Side-chain recognition between a minibinder and methylthioribulose-1-phosphate dehydratase

A surface that mixes small nonpolar side chains with charged ones poses a double problem: a partner must cover the nonpolar atoms without stranding the charges away from water. The site considered here, on methylthioribulose-1-phosphate dehydratase from a Planctomycetota bacterium, is such a surface, with alanine and leucine on a helix among arginines and acidic residues.

Target sequence: MSDAILTALAGEAARLAGLGLMACTGGNLSAVIEREPLIVAMSPSGVDKGQLKPADFIRVGRDAKALPPETRKPSDEALVHLRIYQATGAQAVCHGHPPHAVALSMDAGPRIEMRGIEMMKALSGTTTHLCERTLPVVENSQDMEELTARVLAARIEHMPAVLVRGHGVYAWGANVRDAARHLETVEWLCRVLLLMRSTGIALGALAPPVRESGGPEVRKSHG

Starting binder, 64 residues: MVEVEVKEVNPQKGTRVTKLKIDESDLEELEYEEGNTLNVFRNAKGELYAFASNPNSKVVKLKQ

Co-folded model of the target and the binder:
């Protein structure tokens, strides 16, 4: 029933807002209520996400418009959410303005590489730190169709998120909790990477499956 | 196949206006009407997708 979904949305919105990821009425989140026809519960425009109640979520159809008799306006970015649902199996989308991810996006190329960081396991399907993951970065646009197309085009397997340069992150998941976790995880990882960059620490190569306790390797240099 | 003016969208660069030949069945599924904007993009696998500015349009994988 949608009551559980709306409760989860309100709860995660408050949690994400408390983490500073949806400050100043920024951000929006949604979850699928029904796929056929596509009906989504969407956060309203221009409200504090930390104060949302289940009743505040707006039913939105495929065209990203509120379904009658609803008269409140959904988020201006609802199109991005709806097209993600149409292009993927995601059941929830969270969009926030995480400051470290945004900051890193201003000095990053089209992809932010990460490896060897335990928190990567919070990305669905990642079960070890001994892997590489890529966060795609796209250019921002105030044309929602253009922004949507960029987000959809940039998706990378095993990364349930896209970073919009200077703007924020769209993250998705199999449910509301997962989508929210992915937004939080991306910000956490970007914060670590930003700190490493700011202190001159580079990502190392992935260590081979090592630490077998064989004897020390002796250099046979000159004598 | 019908030649249609499209906005070819690149995640990293601006949009390019160009023409593509698109199967009539894809245009029907897109609910495309002359005068709509058709946004076209390629995913990581190189597959071509589109959606139109029509409010009822879907995201459609284009036939070659």
């Amino acid at each position: 029933m949608s009551d559980a979904i709306l409760t989860a949305l309100a709860g995660e919105a408050a949690r994400l807002a408390g983490l500073g990821l949806m400050a100043c009425t920024g951000g929006n989140l949604s979850a699928v209520i029904e796929r056929e026809p596509l009906i989504v519960a969407m956060s309203p425009s221009g409200v504090d996400k930390g104060q949302l109640k289940p009743a505040d979520f707006i039913r939105v159809g495929r065209d990203a418009k509120a379904l009658p008799p609803e008269t409140r306006k959904p988020s201006d970015e609802a199109l991005v959410h709806l097209r993600i649902y149409q292009a993927t199996g995601a059941q929830a989308v969270c969009h926030g303005h995480p400051p470290h991810a945004v900051a890193l996006s201003m000095d990053a190329g089209p992809r932010i590489e990460m490896r060897g960081i335990e928190m990567m396991k919070a990305l669905s399907g990642t079960t070890t730190h001994l892997c590489e993951r890529t966060l795609p970065v796209v250019e921002n646009s105030q044309d929602m169709e253009e922004l949507t197309a960029r987000v959809l085009a940039a998706r990378i397997e095993h990364m349930p998120a896209v970073l919009v340069r200077g703007h924020g992150v769209y993250a998705w998941g199999a449910n509301v909790r997962d989508a929210a976790r992915h937004l939080e995880t991306v910000e956490w990882l970007c914060r670590v990477l930003l700190l490493m960059r700011s202190t001159g620490i580079a990502l190392g190569a992935l260590a081979p499956p090592v630490r077998e306790s064989g004897g020390p390797e002796v250099r046979k240099s000159h004598g | 196949m019908v030649e249609v003016e499209v906005k070819e969208v690149n995640p990293q660069k601006g949009t390019r206006v160009t023409k593509l030949k698109i199967d009539e069945s894809d245009l029907e599924e897109l609910e495309y009407e002359e005068g709509n904007t058709l946004n076209v993009f390629r995913n990581a696998k190189g597959e071509l997708y589109a959606f139109a500015s029509n409010p009822n349009s879907k995201v459609v994988k284009l036939k070659q």

All structures and outcomes here are computed rather than measured, each effect resting on how a structure prediction model rates the interface.

At the start, binder strand residues V9, F41 and F51 lie against the target helix running from E145 to A154. One binder loop reaches target V137 to E139, and another meets target R62, R83 and Q86. Each design mutates the template, meaning the best binder so far, and its mutations are carried forward only where stated.

1. F51K is predicted to be very harmful. In the template, this fourth-strand phenylalanine rests against target R83, E145, T148 and A149; with lysine, the model cannot place the binder reliably. A flexible, charged chain probably cannot replace the ring's broad nonpolar face, even with a glutamate nearby.

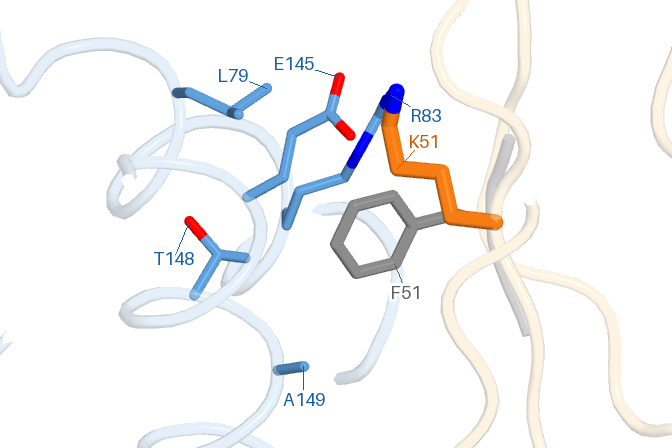
F51K laid onto the template's pose near target L79, R83, E145, T148 and A149, with the old side chain gray, the new one orange and target residues blue. Here and below, any dashes link polar atoms that lie close in one sampled model; the description keeps to bonds found in a majority of the models.

2. With K13E and E31L together, the design is far less likely to bind, by the model. Both are loop positions: the backbone of K13 hydrogen-bonds to target R150, and E31 forms a salt bridge with target R62. No dependable arrangement emerges after mutation. Losing the ion pair may contribute, but the two effects cannot be separated.

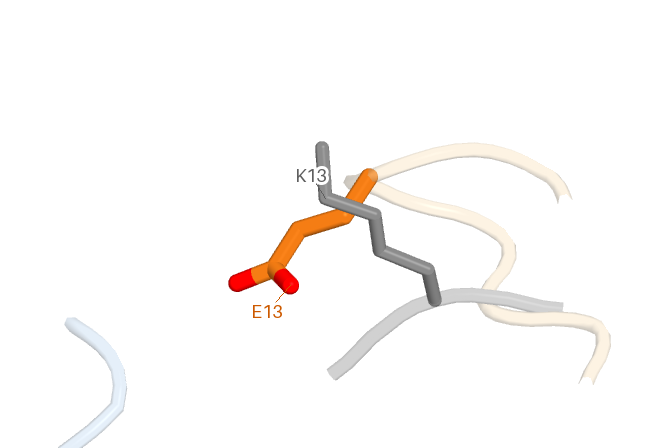
K13E laid onto the template's pose, with no target residue near enough to draw.

3. V59Q is predicted to be harmful. This loop valine nestles against target R83, Q86 and L152, whereas the glutamine design has no well-defined placement. The leucine and the carbon stems of the other two residues plausibly suit a compact hydrocarbon better than a longer amide.

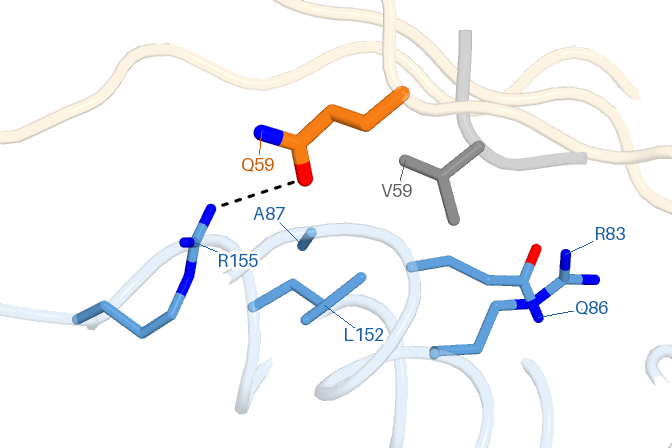
V59Q with target R83, Q86, A87, L152 and R155.

4. Pairing E31Y with F51W makes binding less likely, by the model. Tyrosine removes the charge that meets target R62, and tryptophan puts a larger ring where phenylalanine lies against the helix. The resulting geometry is uncertain, and either mutation could be responsible.

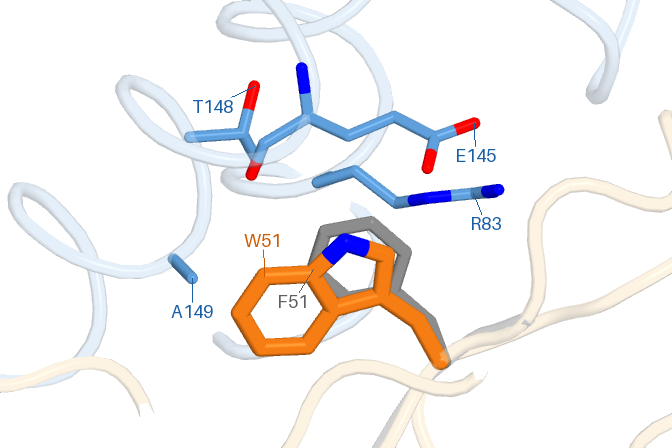
F51W laid onto the template's pose beside target R83, E145, T148 and A149.

5. N56Q is predicted to be helpful, and this design becomes the template. The loop residue hydrogen-bonds to target R62 through its backbone both before and after. Glutamine carries the same amide one carbon farther out, but the unchanged contact does not explain the gain.

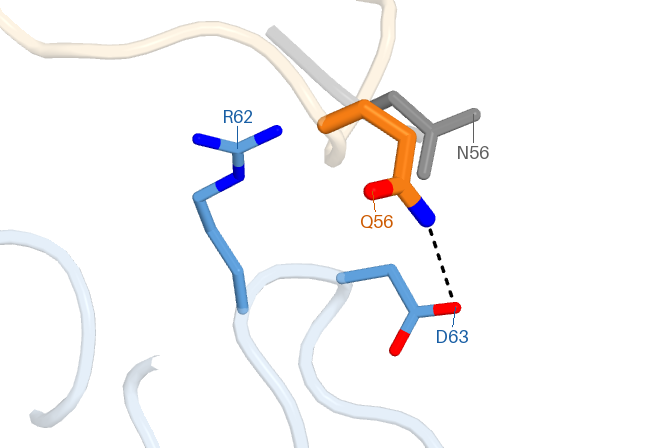
N56Q beside target R62 and D63.

6. The design carrying N10D and T15A is more likely to bind, by the model, and both mutations join the template. In the loop, the backbone hydrogen bond from N10 to target R150 gives way to a glancing contact. On the second strand, alanine rests against target E146, to which threonine had hydrogen-bonded. Binder P55 also loses contact with target D63. These losses offer no clear reason for the improvement, and neither mutation can be credited alone.

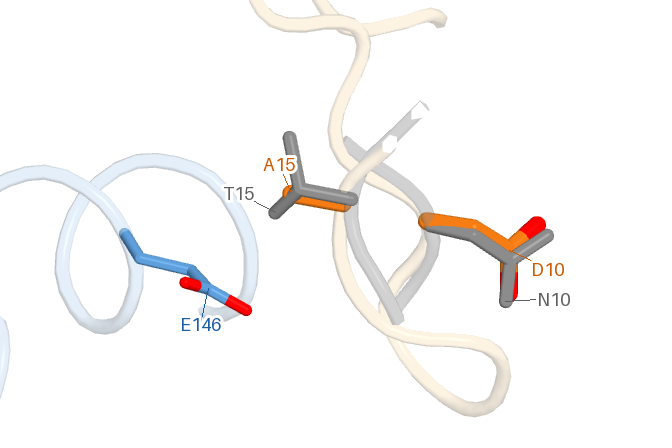
T15A and N10D, with target E146.

7. K7H is predicted to do great harm. In the current template, this first-strand lysine forms a salt bridge with target D143; with histidine, the model finds no convincing complex. Histidine is shorter and mostly uncharged at neutral pH, so it probably cannot sustain that pairing.

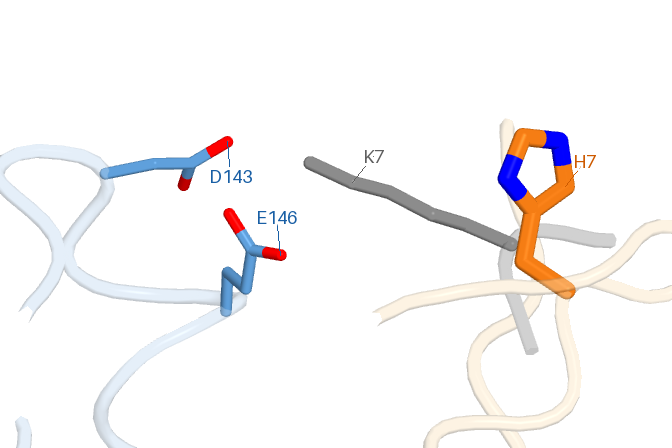
K7H near target D143 and E146.

8. Q56D is predicted to be harmless but brings no gain, so the template keeps glutamine. The backbone hydrogen bond to target R62 persists, as is reasonable for a contact that needs no particular side chain.

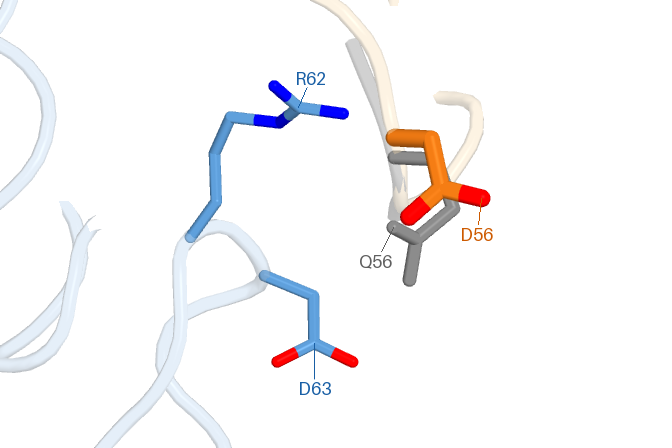
Q56D beside target R62 and D63.

9. F41I leaves the design much less likely to bind, by the model. The third-strand phenylalanine covers target A149, L152 and A153, while the isoleucine design cannot be positioned with confidence. Nonpolar character alone seems insufficient, perhaps because a branched chain cannot span the low surface of two alanines as a flat ring does.

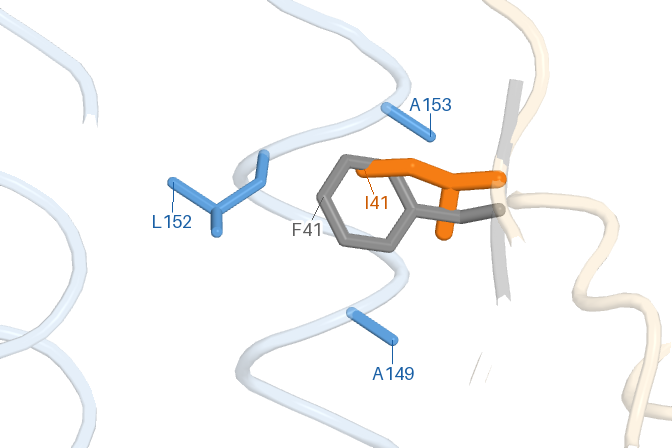
F41I with target A149, L152 and A153.

10. Q56N, a return to the starting residue, is predicted to be harmful. This agrees with design 5, and again the backbone bond to target R62 is unchanged. Length alone cannot be the reason, since the equally short aspartate is tolerated; its charge may compensate near the arginine, but the contacts do not settle this.

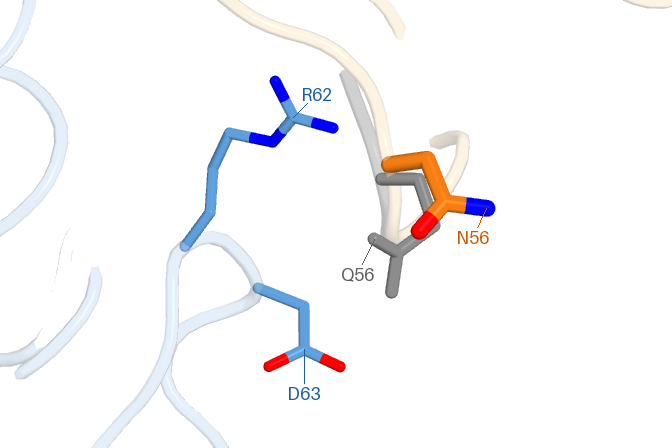
Q56N beside target R62 and D63.

11. F41Y is predicted to be strongly harmful. The ring that covers target A149, L152 and A153 gains only a hydroxyl, yet the binder no longer has a reliable placement. The added group may crowd the contact or lose its water without finding a good partner.

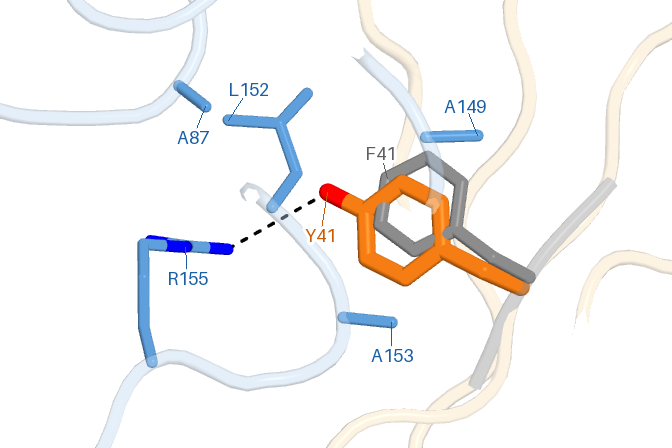
F41Y with target A87, A149, L152, A153 and R155.

12. With K58R, the design is more likely to bind, by the model, and it becomes the template. The loop lysine sits close to the like charge of target R62, whereas arginine only grazes target R62 and Q86. Since the positive charge remains, any relief presumably comes from spreading it over a guanidinium group or placing it differently.

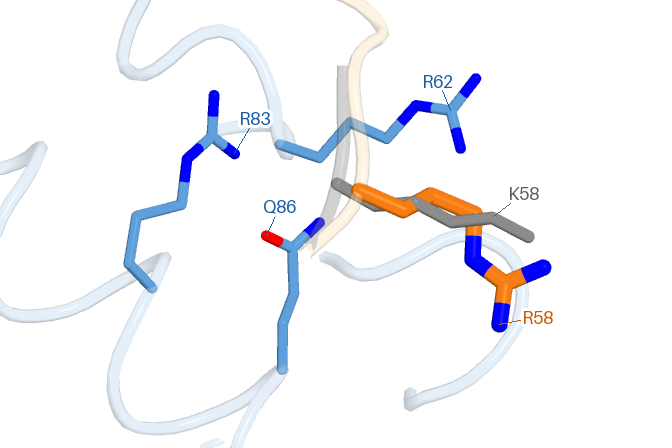
K58R near target R62, R83 and Q86.

13. F51Y is predicted to be very harmful. Tyrosine keeps the contacts with target R83, E145, T148 and A149 and adds hydrogen bonds to the backbone of E145 and A149. Elsewhere, binder V9 gains contact with target R150, and the backbone of binder A52 bonds to target R83. These additions do not explain the result. One possibility is that helical backbone groups, already bonded to one another, poorly repay the cost of burying a hydroxyl.

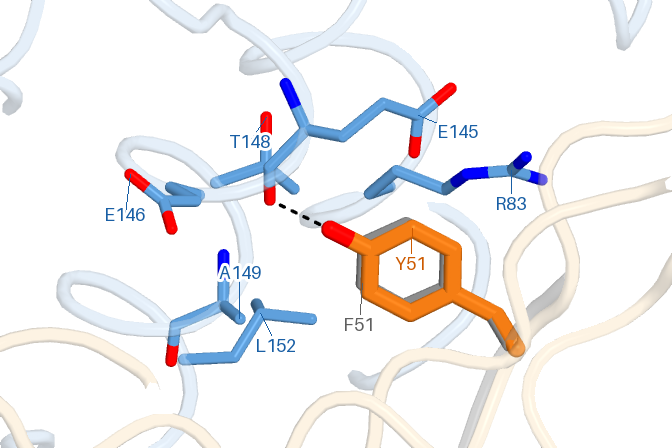
F51Y with target R83, E145, E146, T148, A149 and L152.

14. N39D combined with F41M makes binding far less likely, by the model. On the template's third strand, N39 hydrogen-bonds to target E145 and F41 covers the nonpolar patch; the mutated design yields no trustworthy geometry. Aspartate could repel the glutamate, and methionine lacks the ring's flat face, but their shares of the loss are unknown.

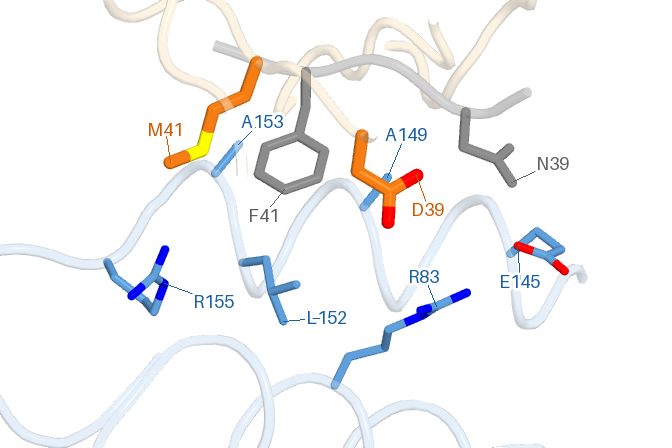
F41M and N39D with target R83, E145, A149, L152, A153 and R155.

15. For Q12V, the prediction is a strongly harmful effect. The loop glutamine touches target P110 and hydrogen-bonds to the backbone of target V137. Valine preserves only the proline contact, which suggests that the amide's hydrogen bond is important in anchoring this loop.

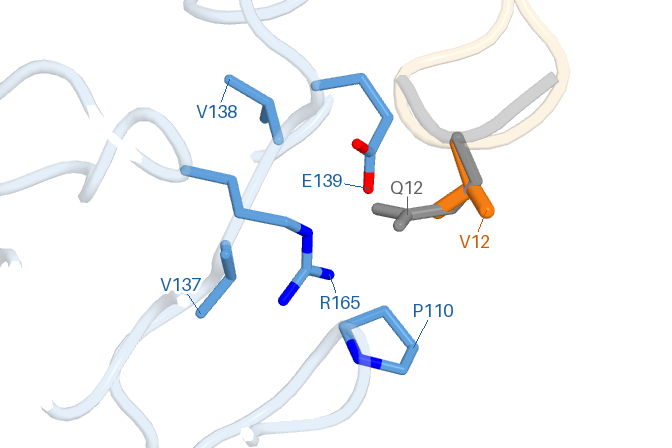
Q12V with target P110, V137, V138, E139 and R165.

16. The E31K design is less likely to bind, by the model. Reversing the charge removes the salt bridge to target R62, and lysine finds no lasting partner. A new backbone hydrogen bond from binder V59 to target Q86 apparently fails to compensate. Unlike designs 2 and 4, this one isolates position 31 and supports an acid there.

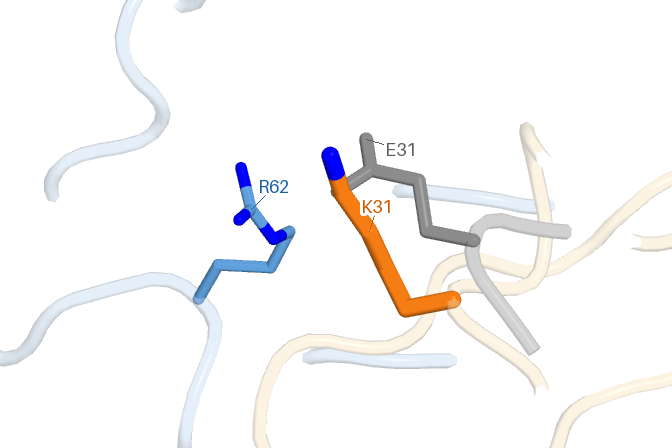
E31K with target R62.

17. Y49E is predicted to be very helpful and is carried forward. The fourth-strand tyrosine has no persistent contact with the target, whereas glutamate forms a salt bridge with target R155. The backbone of binder V59 also gains a hydrogen bond to target Q86. That bond appears in the unfavorable design 16 too, so the new ion pair is the likelier source of the gain.

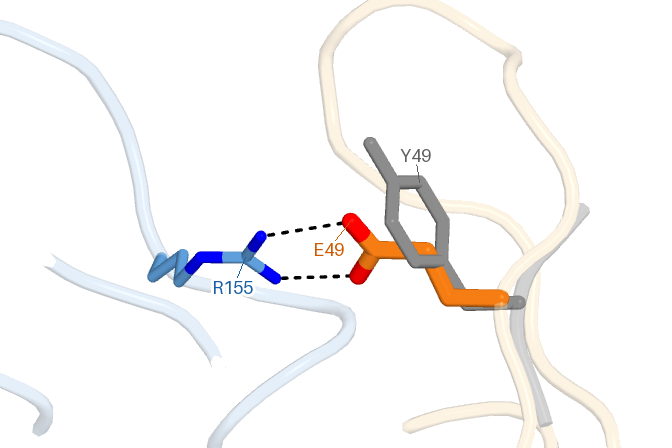
Y49E with target R155.

Design 17 is the best of the series. It carries N10D, T15A, Y49E, N56Q and K58R and is far more likely to bind than the starting design, by the model, which predicts its interface with confidence.

Final binder sequence: MVEVEVKEVDPQKGARVTKLKIDESDLEELEYEEGNTLNVFRNAKGELEAFASNPQSRVVKLKQ

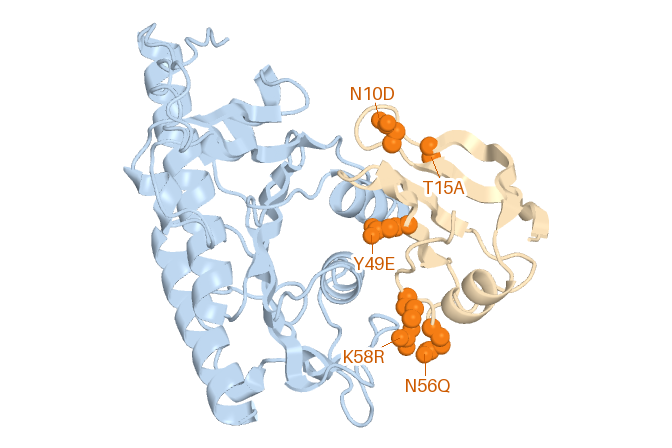
The whole final complex, with the target pale blue, the binder pale orange and side chains that differ from the start as orange spheres.

Against this target, the predictions favor a nonpolar center: phenylalanines at binder positions 41 and 51 over the helix around target A149, with a compact valine at 59 beside them. Every design that replaces one of these fares worse, even when the change is a single hydroxyl.

Around that center, they favor complementary charges, with binder K7 facing target D143 and E146, binder E31 facing target R62, and binder E49 facing target R155. Binder Q12 supplies an amide for the backbone of target V137. Glutamine or aspartate is preferred to asparagine at binder position 56, and arginine to lysine at 58; in the final complex, R58 pairs with target E36 while lying near the like charge of target R62. Binder D10 and A15 are supported only as a pair.

The predictions argue against adding polar groups to the center, reshaping its rings, removing the amide at position 12 or breaking the surrounding ion pairs. They also caution against judging a design by its hydrogen bonds alone, since the modelled interface can gain them and worsen, or lose them and improve.